# Mutating a nanobody against a Triticinae dirigent protein

The target was a dirigent protein from Triticinae, the group of grasses that includes wheat. The binding site combined strands and loops, with aromatic and aliphatic side chains lying among polar and charged ones.

Target sequence: MTSSWMLLSLVFLLATSSARAGGFKHIHLYMHETFTGPNATLFSVVPPLHRGDNARFGMVGVLDDELRDGPGPRNSSLVGRFQSLFAFAGLVTPPGMQTATSLVFTAGQNAGSTLVMVGSIVSSEGPYETALVGGTGAFRMARGYCVLKAVWSPTPESTVYEVNLLLKLGGNLLAKMDAWKRTYAL

Starting nanobody (VHH) sequence: QVQLVESGGGLVQAGGSLRLSCAASGFTISDYIMGWYRQAPGKQRELVAAINGLGAASYGDSVKGRFTISRGNAKNTVYLQMNSLSVEDTAVYYCARVSAYGGSYRDVDGIDYWGQGTQVTVSS

The predicted pose of the binder on its target:
């Protein structure tokens, strides 16, 4: 038989979890990229056109990097994948790199959900910022931004990026949609 | 204008040490993978060492434990400390910048700029 103190403690924990859902969330991850060599996770699929003062203009590439909960490859856990299509669309410096990226969560409480980033990186130096424009599953209707910062390299061809996701979840939007549905019998 | 100027080469006895320098201009070395390569008479140019902007280094098998690549960002200069030199280390040593976004330091075709080279001669 569960004591009334244990039941009250469980209800309090659930209530405090709900009270903390204020529509703003910070997710902190690490992206592990190898941009060349036999273990590369980033590839150029269309070579540059060599036009303008940006030697990389017209280059199109793809990448599929591990997202982990820590900066170390052997003492961190896989959380998902950082999968991007990118193109260098700037003729002049600073180069405009247009990106379309999915963060695909494969482990933990968000497994099976995705976040979507779209935008142009116009800074020639990091940290890099891109817009979070939506998601699926747990991240439906999410909006916010992502900050990527290089933090260290295991080898000259590899870089680990700190990934900070700052987002408003669709909790308030979903509540408004539920109220709309009840009002108009949808 | 990109320039790479090597210095510090010369004649040294076996077992000795030399320190090579590569002064870079026209770009910031911490934005690139920088490398040292060497070419002995009658041989292909080969990787000696590479370093990225975060300080991660890799070395050719024949120089591991004897050579150290480093960088001085204030002077925009890459260094190669060469210890325990042998006659097999006799070569012209070249500083190089690896092409950004797709170049590999393991492949000389991945280099977009070379220095003029500096001669290192190890006498027995």
């Amino acid at each position: 038989m569960t004591s009334s103190w244990m039941l009250l403690s469980l209800v309090f924990l659930l209530a405090t979890s709900s009270a903390r859902a204020g529509g703003f969330k910070h997710i902190h991850l690490y992206m592990h990229e190898t941009f060349t060599g036999p273990n590369a996770t980033l590839f150029s699929v269309v070579p540059p056109l060599h036009r303008g003062d940006n030697a990389r203009f017209g280059m199109v590439g793809v990448l599929d990097d591990e997202l982990r909960d820590g900066p170390g490859p052997r003492n961190s856990s896989l959380v998902g994948r950082f999968q991007s299509l990118f193109a260098f669309a700037g003729l002049v410096t600073p180069p405009g790199m247009q990106t379309a990226t999915s963060l695909v969560f494969t482990a933990g409480q968000n497994a099976g959900s995705t976040l979507v980033m779209v935008g142009s990186i116009v800074s020639s130096e990091g940290p890099y910022e891109t817009a979070l424009v939506g998601g699926t599953g747990a991240f439906r209707m999410a909006r916010g931004y992502c900050v990527l910062k290089a933090v260290w390299s295991p080898t000259p061809e590899s870089t680990v990026y700190e990934v900070n996701l700052l987002l408003k979840l669709g909790g308030n939007l979903l509540a408004k949609m539920d109220a709309w549905k009840r009002t108009y019998a949808l | 204008q990109v320039q790479l100027v090597e210095s510090g080469g010369g004649l040294v006895q076996a077992g000795g040490s030399l320190r090579l320098s590569c002064a870079a201009s026209g770009f910031t070395i911490s934005d690139y993978i920088m490398g040292w390569y060497r070419q002995a008479p009658g041989k292909q140019r080969e990787l000696v060492a590479a370093i990225n902007g975060l300080g991660a280094a890799s070395y050719g098998d024949s120089v591991k434990g004897r050579f150290t690549i480093s960088r001085g960002n204030a002077k925009n200069t890459v260094y190669l400390q060469m210890n325990s030199l042998s006659v097999e280390d006799t070569a012209v040593y070249y500083c190089a910048r690896v092409s950004a976004y797709g170049g590999s330091y393991r492949d000389v075709d991945g280099i977009d700029y070379w220095g003029q080279g500096t001669q290192v001669t190890v006498s027995s």

Every structure and binding outcome described here was computed, not measured. Residues are numbered sequentially along each chain, not by an antibody scheme.

In the starting model, the binder's CDR2 lay against target residues Trp152 to Pro156. Binder Asn52 supplied hydrogen bonds, flanked by Leu54, Ala56 and Ser58, while Ile33 of CDR1 met target Phe35 and Pro156. In CDR3, Tyr101 rested against target Arg56 and Phe88, Ser104 against target Thr36, and Tyr105 and Arg106 against target Glu157.

Each trial mutated the current lead, meaning the best binder design up to that point.

## Trial 1: Ala56→Tyr + Ala100→Trp + Ser104→Asn

These mutations were predicted to weaken binding greatly. The variant could not be placed reliably, so its contacts were unknown. Binder Ala56 had fitted against target Ser153, Thr155 and Pro156, where tyrosine may have lacked room, although the other substitutions could also have been responsible.

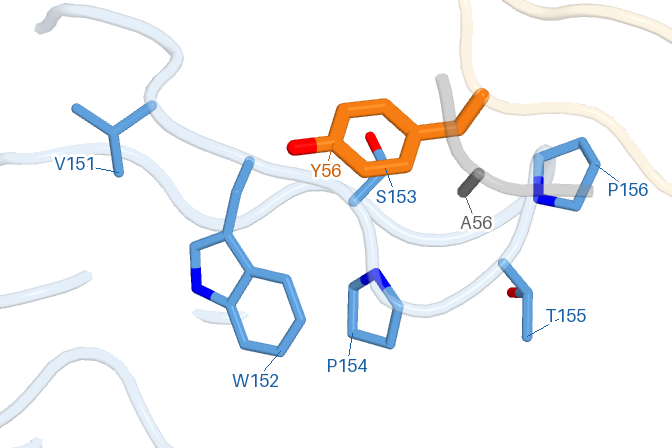
Ala56→Tyr beside target Val151 to Pro156, with the old side chain gray, the new one orange and target residues blue. In every panel, a dashed line is a polar contact in that particular model; the description keeps to bonds found in a majority of the models.

## Trial 2: Leu54→Ile + Tyr105→Ile + Arg106→Lys

Predicted affinity decreased. Binder Ile54 added contact with target Ala150, but Ile105 lost the tyrosine's contact with target Pro156, and Lys106 did not maintain the salt bridge to target Glu157. These CDR3 losses plausibly outweighed the gains, which included a backbone hydrogen bond to that glutamate.

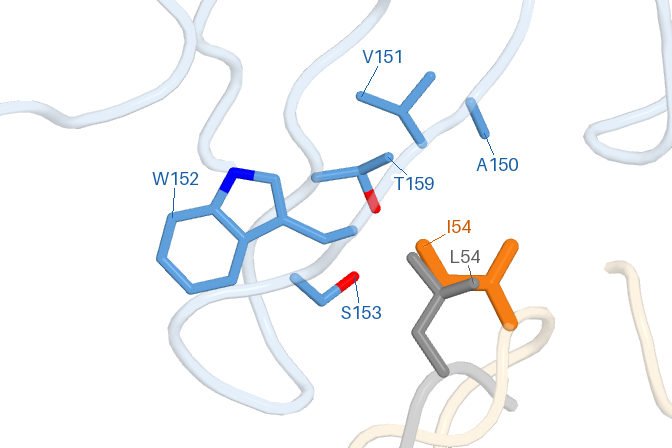
Leu54→Ile near target Ala150, Trp152 and Ser153.

## Trial 3: Ala100→Pro + Gly102→Ile + Ile111→Val

This variant outperformed the starting design in silico and became the current lead. Binder Ala100 and Gly102 had only grazed the surface, whereas Pro100 met target Phe35 and Ile102 met target Pro48. Binder Tyr101 also reached target Leu42, while Val111 stayed off the interface. Greater burial of nonpolar surface probably helped.

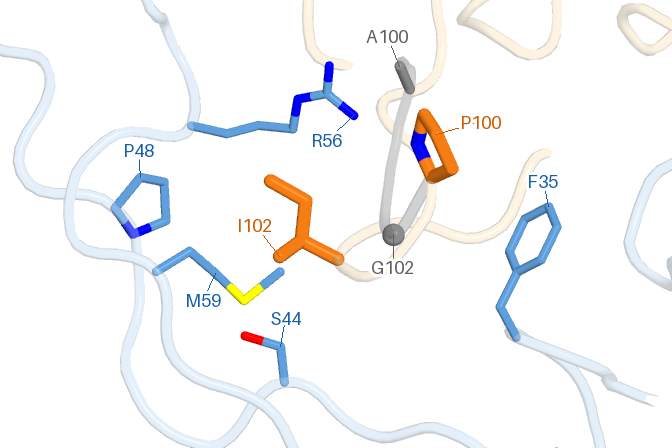
Gly102→Ile and Ala100→Pro with target Phe35, Pro48, Arg56 and Met59.

## Trial 4: Ala57→Thr + Val111→Ile

The pair was expected to give a weaker binder. Binder residue 57 still only brushed target Pro156, and the restored Ile111 made no lasting contact. The effect may have been indirect, since binder Pro100 exchanged target Phe35 for the more polar Arg56.

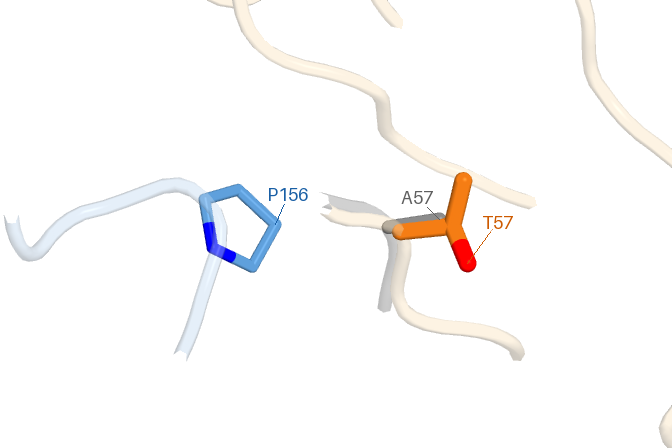
Ala57→Thr next to target Pro156.

## Trial 5: Val98→Thr + Val108→Pro

Together these mutations were predicted to strengthen binding, and both were carried forward. Neither CDR3 position engaged the target steadily before or after, yet binder Tyr101 gained a hydrogen bond to target Glu33. Proline restricts the backbone, so a change in loop shape was one possible explanation.

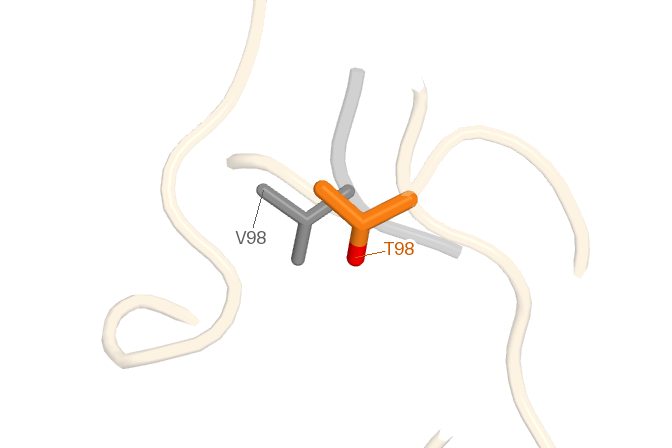
Val98→Thr, with no target residue close enough to be drawn.

## Trial 6: Leu54→Trp + Arg106→Asn

Predicted affinity fell sharply. Despite its size, binder Trp54 lost the contact that leucine had made with target Trp152. Binder Arg106 had been only marginally in touch with target Glu157 in the current lead, and asparagine found no partner. The binder also lost the Tyr101 hydrogen bond and the Ser104 contact with target Thr36.

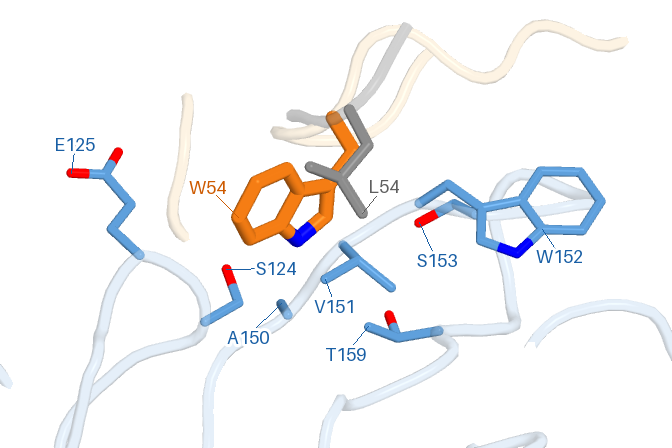
Leu54→Trp among target Glu125, Ala150, Trp152 and Ser153.

## Trial 7: Leu54→Tyr + Ala57→Asp + Tyr101→Phe

This combination underperformed in silico. An aromatic ring at binder position 54 again failed to retain target Trp152, and binder Asp57 remained peripheral. Binder Phe101 kept its nonpolar contacts with target Phe35, Leu42 and Phe88 but had no hydroxyl to offer target Glu33.

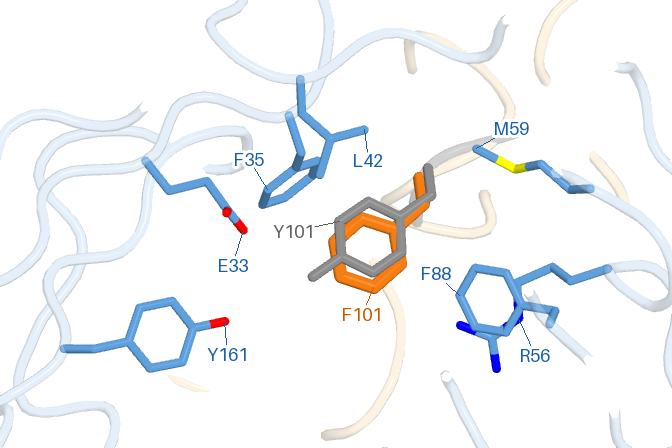
Tyr101→Phe with target Glu33, Phe35, Leu42 and Phe88.

## Trial 8: Asn52→Ser + Leu54→Trp + Ile102→Met

The variant was expected to be a much weaker binder, and no dependable binding mode emerged. Binder Asn52 had hydrogen-bonded to target Ser153 and the backbone of target Pro156. Serine may have been too short to do likewise, though the accompanying mutations also replaced interface residues.

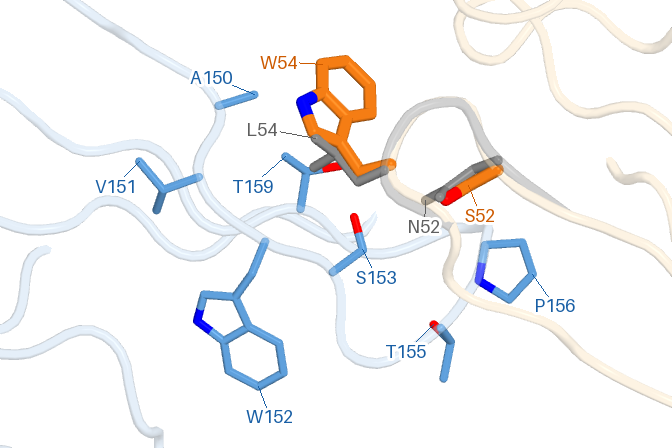
Leu54→Trp and Asn52→Ser, laid onto the earlier design's pose, near target Trp152, Ser153 and Pro156.

## Trial 9: Asn52→Leu + Ser58→Asn + Ile102→Thr

These changes were predicted to diminish binding severely, and the nanobody's placement was uncertain. Leucine could not supply the side-chain hydrogen bonds of binder Asn52. Threonine offered less nonpolar surface where binder Ile102 had met target Pro48, Ala55, Arg56 and Met59. Either might have mattered, as might the change at binder Ser58.

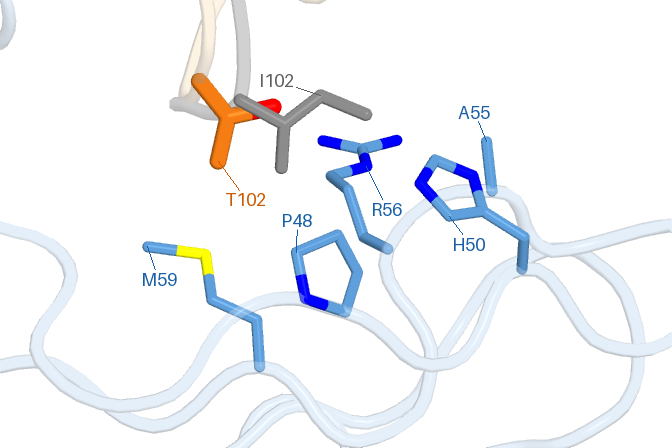
Ile102→Thr, laid onto the earlier design's pose, near target Pro48, Ala55, Arg56 and Met59.

## Trial 10: Leu54→Ile + Ala56→Gly + Tyr101→Arg

Predicted affinity was essentially unchanged, and the current lead stayed. Binder Ile54 retained target Trp152 and reached target Glu125, while Gly56 loosened the CDR2 packing. Binder Arg101 gave up target Phe88 but formed a salt bridge with target Glu33 and a hydrogen bond to target Tyr161. Gains and losses may have cancelled.

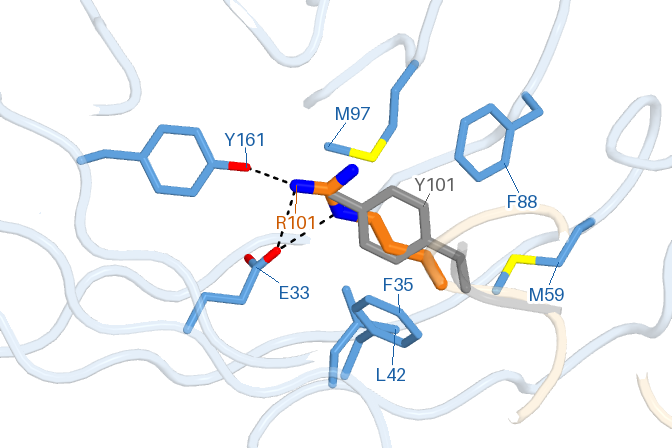
Tyr101→Arg with target Glu33, Phe35, Leu42 and Tyr161.

## Trial 11: Tyr101→Phe + Ile102→Gly

The double mutant underperformed by a wide margin in silico. Glycine surrendered the packing of binder Ile102, and the nanobody shifted. Binder Phe101 lost target Glu33 and Phe35 while gaining target Arg56, Met59 and Phe86. The new contacts apparently could not compensate for a less anchored, more flexible loop.

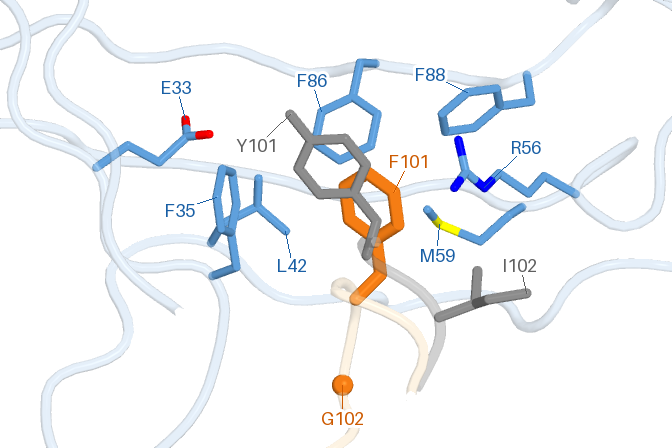
Tyr101→Phe and Ile102→Gly with target Glu33, Phe35, Arg56, Met59 and Phe86.

## Trial 12: Ile33→Tyr + Tyr101→Val

A large decrease in affinity was predicted, with no trustworthy model of the complex. Valine was probably too small to span target Phe35, Leu42 and Phe88 as binder Tyr101 had. Tyrosine at binder position 33 may also have crowded target Phe35 and Pro156.

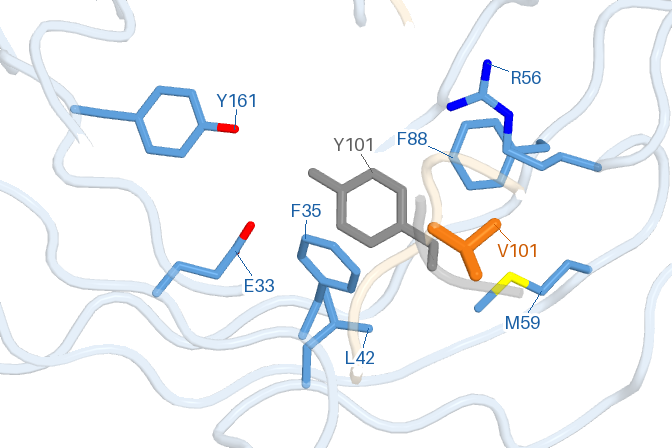
Tyr101→Val, laid onto the earlier design's pose, near target Glu33, Phe35, Leu42 and Phe88.

## Trial 13: Ser99→Asp + Asp109→Asn

This pair was predicted to boost binding and entered the current lead. Binder Ser99 had merely skimmed target Ala55, whereas Asp99 lay against target Arg56 and formed a salt bridge with it. Binder position 109 remained out of steady contact.

Binder Tyr101 gained target Arg56 and Met97 but lost its hydrogen bond to target Glu33, and binder Ile33 parted from target Phe35. The new charge pair was a likely contributor, although it was not tested alone.

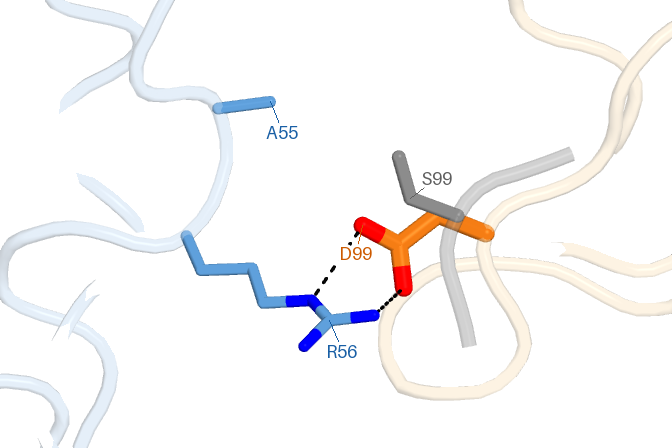
Ser99→Asp beside target Ala55 and Arg56.

## Trial 14: Tyr101→Arg + Ile102→Arg + Ser104→Phe

The variant was expected to be a weaker binder. Binder Arg101 lost much of the tyrosine's packing and, instead of pairing with target Glu33 as in trial 10, sat near the like charge of target Arg56. Binder Arg102 made only glancing contacts, and the Arg106 salt bridge disappeared. Binder Phe104 spread over target Thr36 to Pro38 and Glu157, apparently without offsetting these costs.

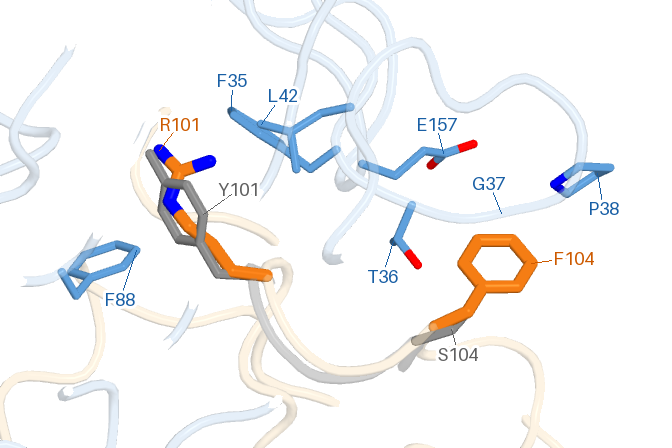
Tyr101→Arg and Ser104→Phe with target Phe35 to Pro38, Phe88 and Glu157.

## Trial 15: Asp31→Asn + Ser58→Ile

Predicted binding held about level, so neither mutation was kept. Binder Asn31 removed a negative charge near target Glu125, and Ile58 touched target Pro156 as serine had. Any relief of repulsion was either small or offset, perhaps by binder Tyr101 losing target Met97.

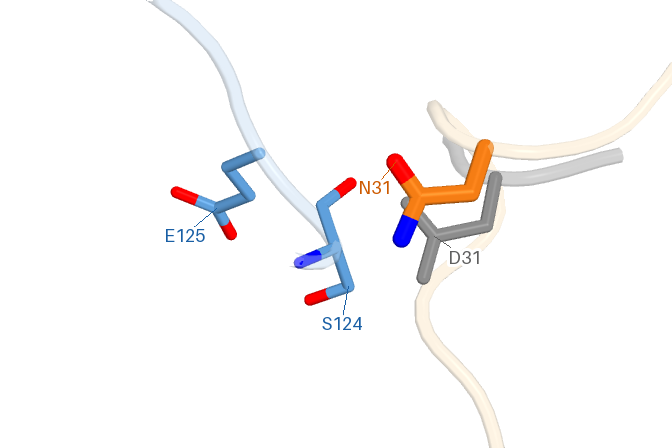
Asp31→Asn near target Ser124 and Glu125.

## Trial 16: Leu54→Met + Ala56→Leu

These CDR2 mutations were predicted to weaken binding markedly. Binder Met54 contacted target Ala150 and Val151 in place of Trp152 and Ser153. Binder Leu56 kept the alanine's partners and added target Pro154. The longer side chains may have fitted this stretch less snugly despite remaining in contact.

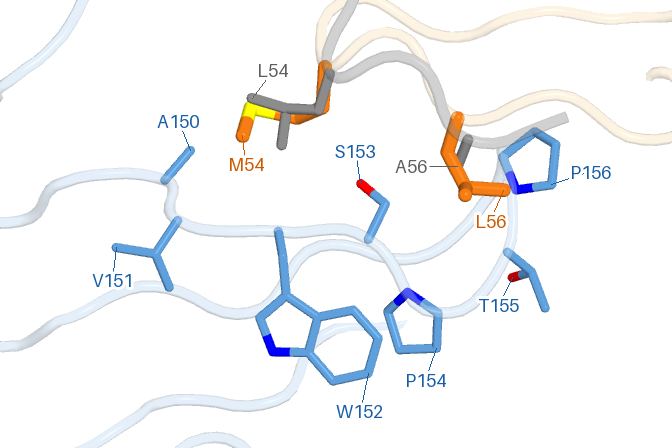
Ala56→Leu and Leu54→Met along target Ala150 to Pro156.

## Trial 17: Ala57→Thr + Tyr105→Phe

The variant roughly matched the current lead in silico and was not adopted. Binder Thr57 stayed at the rim. Binder Phe105 preserved the packing against target Pro156 and Glu157 without the hydrogen bond to the latter, suggesting that the ring mattered more than the hydroxyl.

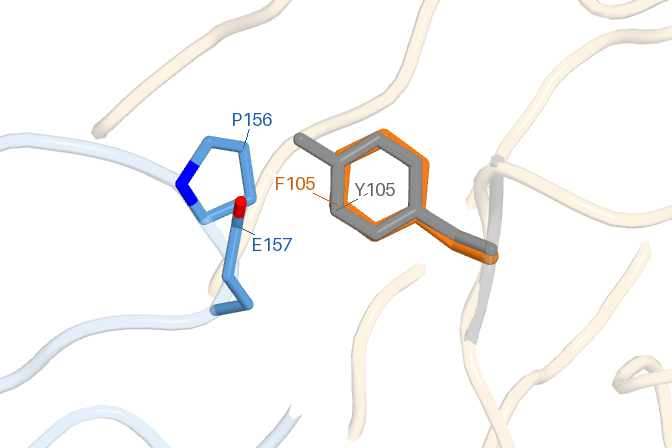
Tyr105→Phe beside target Pro156 and Glu157.

## Trial 18: Asn52→Trp + Ala57→Trp + Pro100→Phe

Predicted affinity decreased steeply, and the binder's position could not be established. The large rings may have overfilled the interface. They also replaced the hydrogen-bonding amide of binder Asn52 and the proline that had lain against target Phe35.

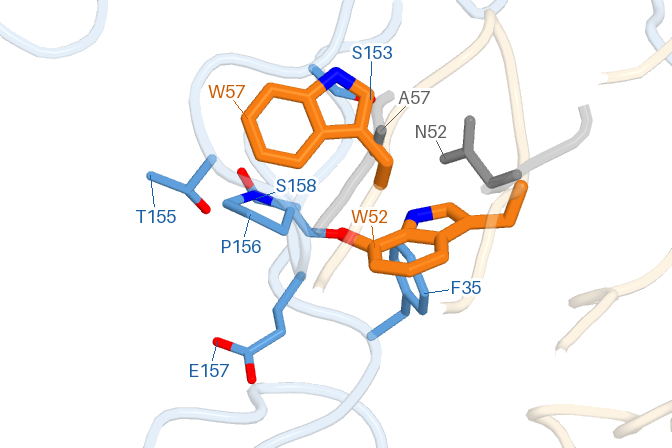
Asn52→Trp and Ala57→Trp with target Phe35, Ser153, Thr155 and Pro156.

## The final design

The best design came from trial 13 and was expected to be a much stronger binder than the start, with a confidently modelled interface. It carried Val98→Thr + Ser99→Asp + Ala100→Pro + Gly102→Ile + Val108→Pro + Asp109→Asn + Ile111→Val, all in CDR3.

Final sequence: QVQLVESGGGLVQAGGSLRLSCAASGFTISDYIMGWYRQAPGKQRELVAAINGLGAASYGDSVKGRFTISRGNAKNTVYLQMNSLSVEDTAVYYCARTDPYIGSYRDPNGVDYWGQGTQVTVSS

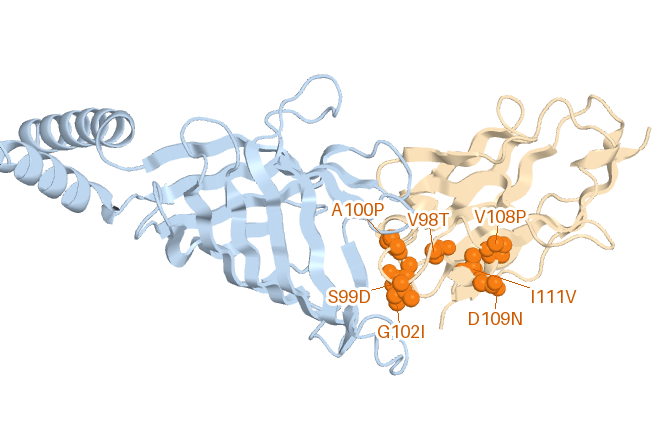
The final complex, with the target pale blue, the binder pale orange and side chains that differ from the start as orange spheres.

## What this target wants from a binder

Because mutations always came in groups, preferences at single positions remained inferences. Against target Trp152 to Pro156, the predictions favored a compact CDR2: a hydrogen-bonding asparagine at 52, a branched aliphatic residue at 54 that reached target Trp152, and a small residue at 56.

In CDR3, they favored aspartate at 99 opposite target Arg56, proline at 100 against target Phe35, and isoleucine at 102. Tyrosine at 101 suited the nonpolar patch of target Phe35, Leu42, Met59, Phe88 and Met97. An aromatic ring at binder position 105 covered target Pro156, and arginine at 106 complemented target Glu157. Binder Thr98 and Pro108 helped as a pair without steady contacts of their own.

The predictions disfavored variants that replaced binder Asn52, put an aromatic residue or methionine at 54, enlarged Ala56, gave up Ile102, or brought positive charge close to target Arg56.